Changing a nanobody against a DUF192 protein

Our target is a DUF192 domain-containing protein from Haloarcula vallismortis.

The target sequence: MTVTEERLVLQLPEERVVTEKAETFYEKLKGLRFRSSGKMFFDLGKVARTMVDTVFVYDDLYLYFLDEDMTVVERKCLPPNRFYTPETGYRFLLESFEDLNLEEGDEVNVELPGLSGFAVAQHG

The starting nanobody, numbered sequentially rather than by an antibody scheme: EVQLVESGGGLVQPGGSLRLSCAASGRTSSILAVGWFRQAPGQEREFVALIIFVLGSTDYSDSAKGRFTISRDNAKNTVYLQMNSLKPEDTGVYFCAATLIGDNRGPYWGQGTQVTVSS

Predicted complex (target, then binder):
């Protein structure tokens, strides 16, 4: 059982969501395989048209491809057991079993959990 | 429809080895990937190893990496899990599962085979 404890709070245009973050090689390779619920955020480290897949993913998966500014450049709902290469280069990927209602051009911002109401200068 | 039957489980001493087999029948030409999973009493079923047929790629859980090897004999429609350097914490029921190309349904599971690592 390897659920990452690292999470992110993301600010979407109309809501805040909590997502897991894939940090290690294993977490990035595993992703949301063997699951039917949850969200996961990936940083590819560069802009590329890296192929994604839903092998052993247990339900339809919403994929949000983000550029370096964390702006949605492509969205796709992919059924289980498929391969897909996005049409646009991306750096970040947000996967979710729930539709997050993000559209191309929407911006996503990272927030620290539990600190969203504090002024940044208070944390040094 | 795919049916899977695991075999090769048993009782082994710590440090020992076992080879599990997952024999597939039915629509075996449509198999996209096979995974091995295990479940100890009172625990959730956990991922052990994966082989994706079309890519030829393999993947392992952290606990399996370096000790276990997943492999395939296409001629026999069988996937193997070679388990070396076994530890008591590897004890559990081992299941194989297959998923099919283009199939939206959840995977096809075998019945499981018991592995017990104990002195």
């Amino acid at each position: 059982m390897t659920v990452t404890e690292e999470r992110l709070v993301l600010q979407l245009p109309e809501e805040r969501v909590v997502t897991e973050k894939a940090e290690t090689f294993y977490e990035k390779l595993k992703g949301l395989r063997f699951r039917s619920s949850g969200k996961m955020f990936f940083d590819l480290g560069k802009v590329a048209r890296t192929m994604v897949d839903t092998v052993f993913v247990y339900d339809d998966l919403y994929l949000y491809f983000l550029d370096e500014d964390m702006t949605v450049v492509e969205r796709k709902c992919l059924p289980p057991n498929r391969f897909y290469t996005p049409e646009t280069g991306y750096r970040f990927l947000l996967e979710s079993f729930e539709d997050l209602n993000l559209e191309e051009g929407d911006e996503v911002n990272v927030e620290l959990p539990g600190l969203s109401g504090f002024a940044v200068a208070q944390h040094g | 429809e795919v049916q899977l039957v695991e075999s090769g489980g048993g009782l082994v001493q710590p440090g020992g080895s076992l080879r599990l087999s997952c024999a597939a029948s039915g629509r075996t030409s449509s198999i996209l990937a096979v995974g091995w999973f295990r479940q100890a009493p009172g625990q959730e079923r956990e991922f052990v190893a994966l082989i994706i047929f079309v890519l030829g790629s393999t993947d392992y859980s952290d606990s399996a990496k370096g000790r276990f090897t997943i492999s395939r004999d296409n001629a026999k429609n069988t996937v193997y899990l070679q388990m070396n350097s076994l530890k008591p914490e590897d004890t559990g029921v081992y299941f194989c599962a297959a998923t099919l190309i283009g199939d939206n349904r959840g995977p096809y599971w075998g019945q499981g085979t018991q592995v017990t690592v104990s002195s």

Every structure here is computed, so take each effect on binding as a prediction rather than a measurement.

We begin with A97M, and the prediction is much weaker binding. In the starting design, our current lead, A97 in the binder's CDR3 rests against the target's F56. With methionine there, no reliable complex emerges. The longer side chain probably has no room, and we keep alanine.

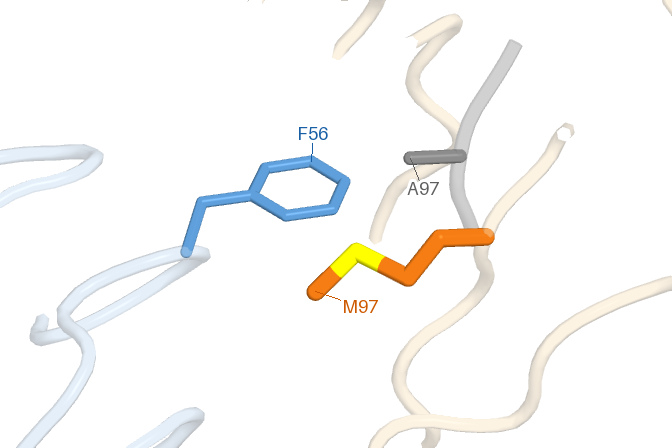
A97M beside target F56, with the old side chain gray, the new one orange and target residues blue. Each close-up shows one of several predicted models, with close polar atoms joined by dashes; only those that persist from model to model count as bonds in the text.

The variant with A33P and I52S, set against the current lead, is predicted to bind far more weakly. A33 in CDR1 meets target F56, and I52 in CDR2 meets target V55, but the variant has no dependable placement. Proline may strain the backbone, and serine gives up hydrophobic surface. Either could be responsible, and neither stays.

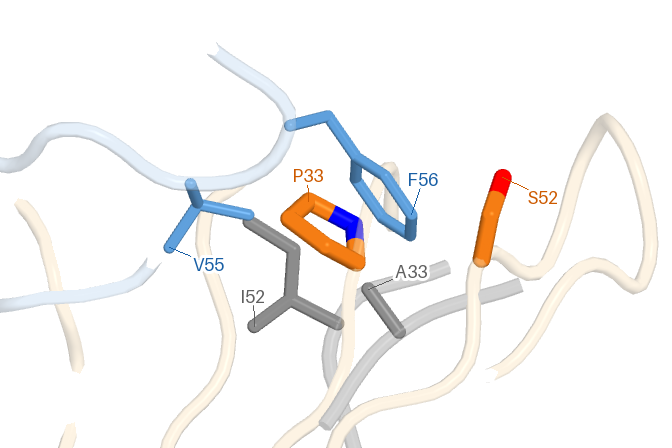
A33P and I52S with target V55 and F56.

For A33I with L55I, the forecast is a large loss of affinity. The binder's A33 and its CDR2 residue L55 lie against target F56 and F83 respectively, and afterward the binding position is uncertain. Isoleucine branches close to the backbone and might crowd either site. We drop both.

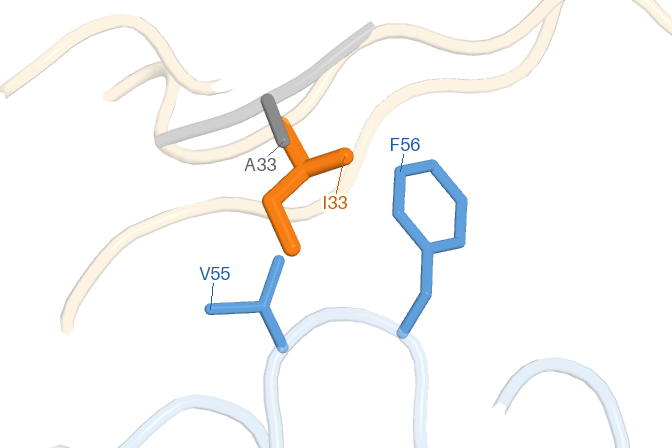
A33I near target V55 and F56, with the variant laid onto the earlier design's pose.

The binder with P107Y is expected to fall far short of the current lead. P107 in CDR3 nestles against target F56 and Y58, whereas tyrosine yields no convincing complex. It adds bulk and frees a backbone that proline restrains, and either might unsettle the loop. Proline stays.

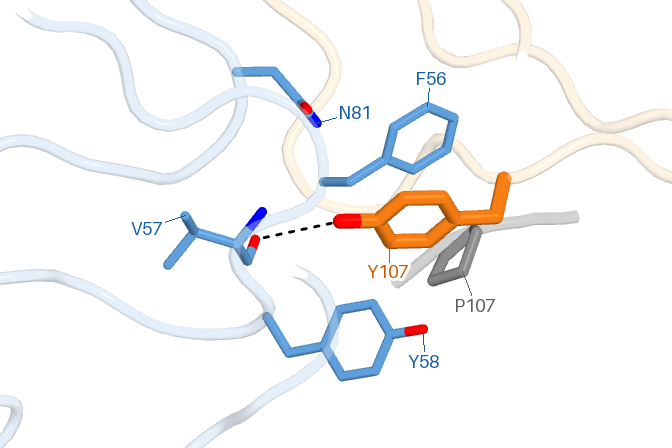
P107Y with target F56, V57, Y58 and N81.

The predicted outcome for G35A, compared with the current lead, is a gain. Glycine at this CDR1 position only grazes target F56, while alanine reaches both F34 and F56. Its methyl group plausibly fills a small gap beside the two rings. Although the binder's framework residue F47 loses contact with target Y26, this variant becomes the current lead.

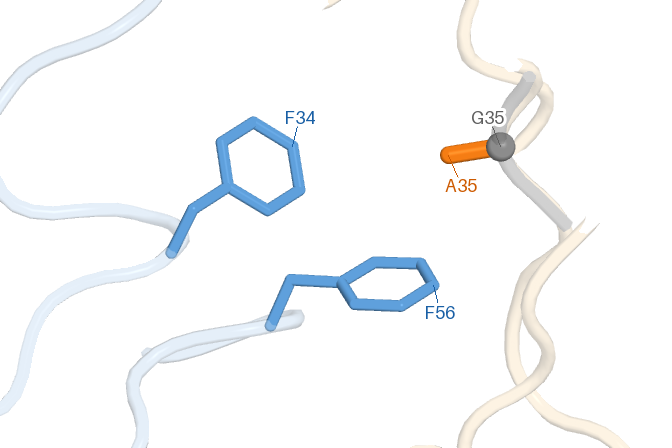
G35A with target F34 and F56.

Now we look at P107W, and the prediction is much weaker binding. Proline's fit against target F56 and Y58 gives way to a complex we cannot trust. Tryptophan could in principle stack with those rings, but it seems too large here, and we leave it behind.

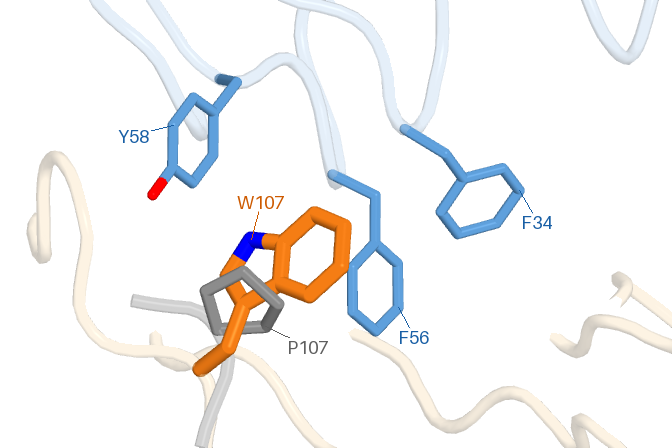
P107W with target F34, F56 and Y58.

The variant with D103N and P107A is predicted to be a far weaker binder than the current lead. At CDR3 position 103, asparagine keeps the backbone hydrogen bond to target N81 that aspartate has. Alanine at 107 still meets target F56 but loses Y58. That makes the missing proline a suspect, though the removed charge could matter too. Neither change is kept.

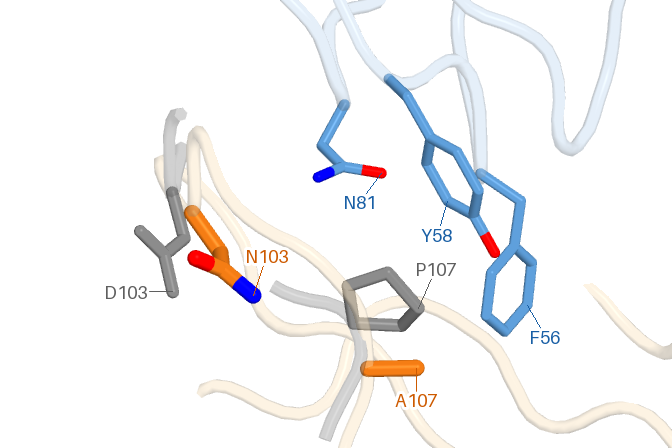
D103N and P107A with target F56, Y58 and N81.

For L55M, the forecast is essentially unchanged affinity. The binder's leucine touches target M51 and F83, and methionine does the same, so this spot appears to accept either hydrophobic chain. Binder F47 regains target Y26, with no clear benefit overall. We stay with leucine.

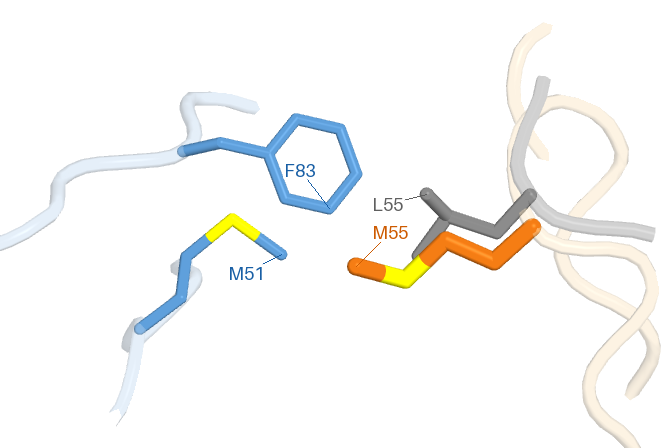
L55M with target M51 and F83.

The binder with D59I is expected to outbind the current lead. Aspartate at this CDR2 position sits against target L29, an awkward neighbor for a charge. Isoleucine keeps that contact and adds Y26, another helical residue of the target. A nonpolar side chain likely suits this greasy patch better, and we carry D59I forward with G35A.

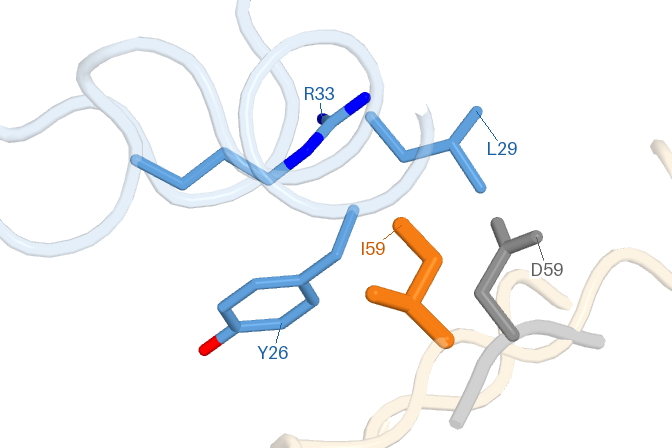
D59I with target Y26, L29 and R33.

The predicted outcome for G102E with D103S, both in CDR3, is a gain over the current lead. Glutamate keeps glycine's backbone hydrogen bond to target R82, lies against that arginine, and adds a backbone-to-backbone hydrogen bond with target N81. Serine preserves the backbone bond from 103 to N81, and binder V54 picks up target F83.

Notice that the negative charge moves one place along the loop. It may suit the positive arginine, although no salt bridge is identified. We cannot divide the credit between the changes, and both join the current lead.

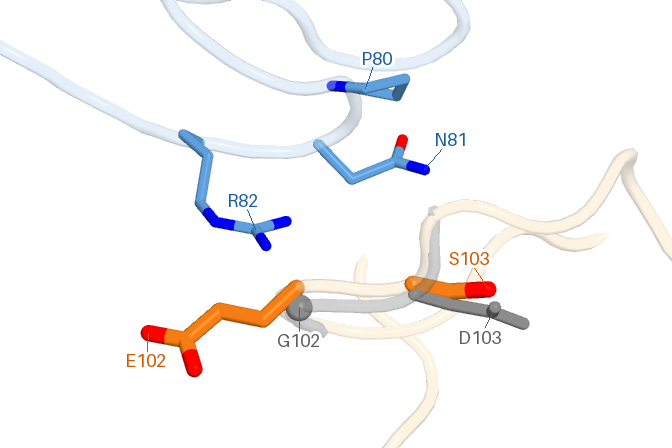
G102E and D103S with target P80, N81 and R82.

We turn to L50I with S103T, and the prediction is much weaker binding. In CDR2, leucine touches target F56, and isoleucine touches F34 as well. Threonine retains the backbone bond to target N81. Elsewhere, though, binder A35, V54 and L55 lose target F34, F83 and M51 respectively. One or both branched side chains may shift how the binder sits, so we keep neither.

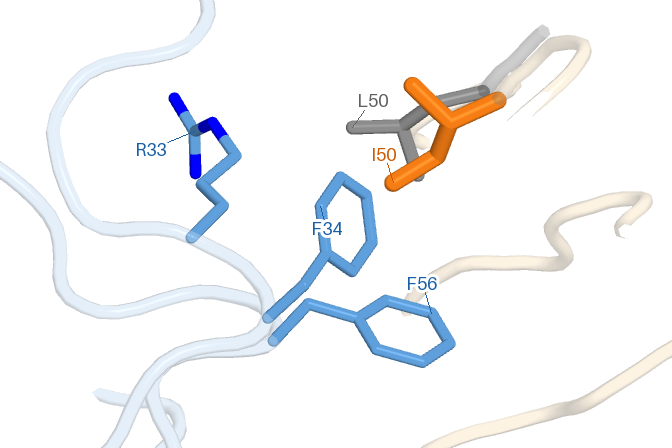
L50I with target R33, F34 and F56.

The P107F variant, set against the current lead, is predicted to bind far more weakly. Phenylalanine touches target F56 and Y58 just as proline does, so the contacts alone do not explain this. Proline's compact shape and backbone restraint may be what counts, and it remains.

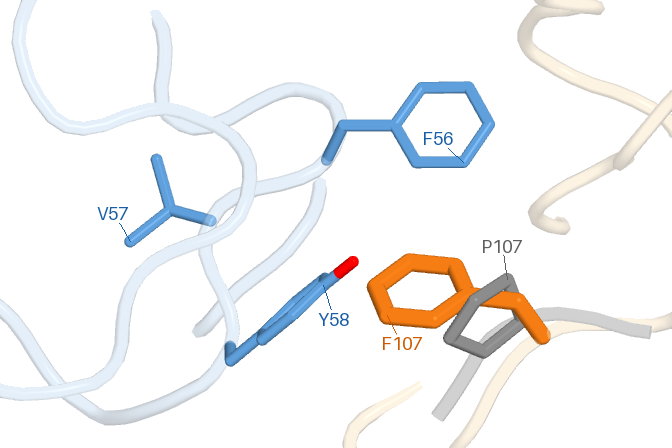
P107F with target F56, V57 and Y58.

For T99M, the forecast is a loss of affinity. Threonine in CDR3 rests against target F56 and N81 and hydrogen-bonds to N81. Methionine keeps both neighbors and reaches target Y58, but the hydrogen bond disappears, and binder A35 loses target F34. The extra hydrophobic contact apparently fails to repay those losses. Threonine stays.

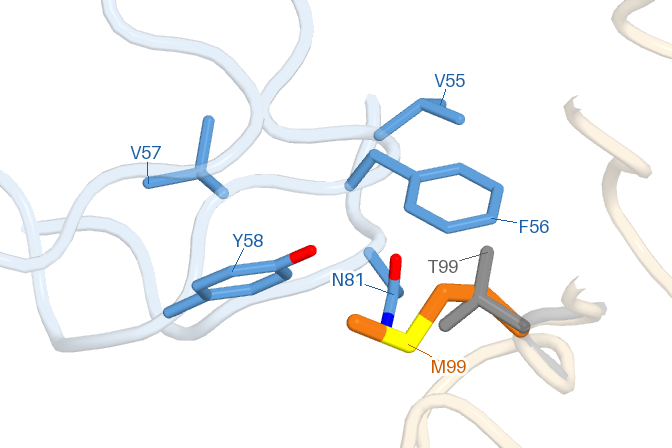
T99M with target V55, F56, V57, Y58 and N81.

The binder with A98N and S103N is expected to underperform the current lead. CDR3 position 98 only brushes target F56 before and after, and 103 keeps its backbone bond to target N81. Binder V54 does lose target F83, which hints at a small rearrangement, but the cause is unclear. We discard both changes.

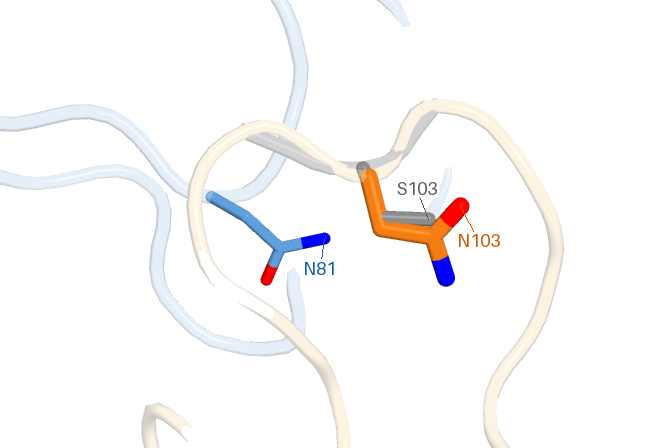
S103N with target N81.

The predicted outcome for L100V, compared with the current lead, is a loss. Both side chains at this CDR3 position have only marginal contact with target N81, so the interface offers no explanation. Leucine might help shape the loop itself, and we retain it.

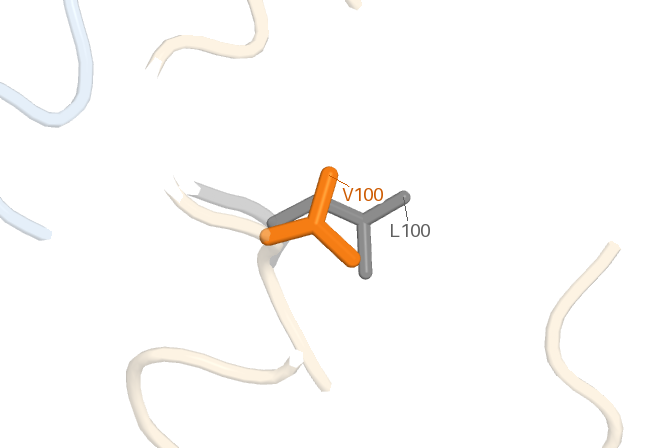
L100V, with no target residue close enough to be drawn.

We look at P107W on the current lead, which now includes D59I, G102E and D103S, and the prediction is much weaker binding. Where proline meets target F56 and Y58, tryptophan again leaves us without a credible complex. The gains elsewhere do not seem to make room for it, so it is not kept.

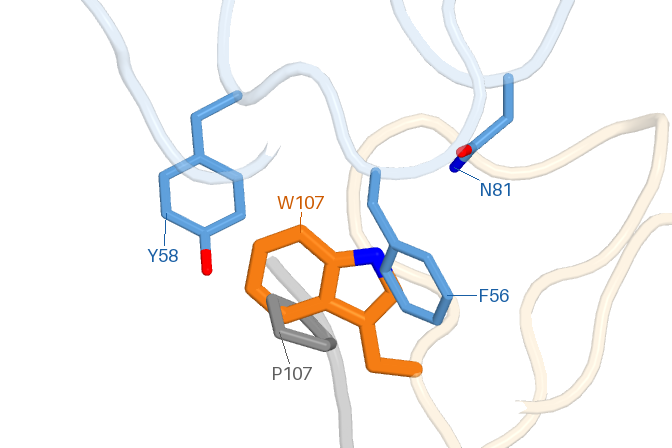
P107W with target F56, Y58 and N81.

That leaves the design with G35A, D59I, G102E and D103S as the best overall. Its interface is modeled with confidence, and it is predicted to bind far better than the starting nanobody.

The final sequence: EVQLVESGGGLVQPGGSLRLSCAASGRTSSILAVAWFRQAPGQEREFVALIIFVLGSTIYSDSAKGRFTISRDNAKNTVYLQMNSLKPEDTGVYFCAATLIESNRGPYWGQGTQVTVSS

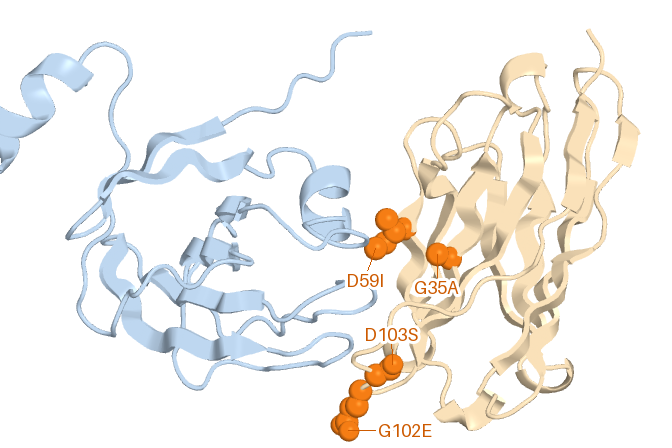
The whole final complex, with the target pale blue, the binder pale orange and the side chains that differ from the start as orange spheres.

So what does this target want? The predictions favor a close fit around its F56, supplied by binder A33, A35, L50, A97, T99 and P107. Alanine does better than glycine at 35 and much better than methionine at 97. Proline is preferred at 107, where it also meets target Y58 and every aromatic replacement fares badly. Changes at 33 and 50 fare poorly too, though they are only tested in pairs.

Around that center, the predictions favor hydrophobic side chains. Binder F37 and F47 cover target F34, while L32, I52, V54 and L55 cover the patch of target M51, V55 and F83, with methionine an equal option at 55. At binder position 59, isoleucine is preferred over aspartate against target Y26 and L29.

At the target's N81 and R82, the predictions favor hydrogen bonds from CDR3, through T99, N104 and the backbone of the E102 and S103 pair. They argue against shortening binder L100, forcing bulky side chains in beside target F56, or trading the hydrogen bond at binder position 99 for more hydrophobic contact.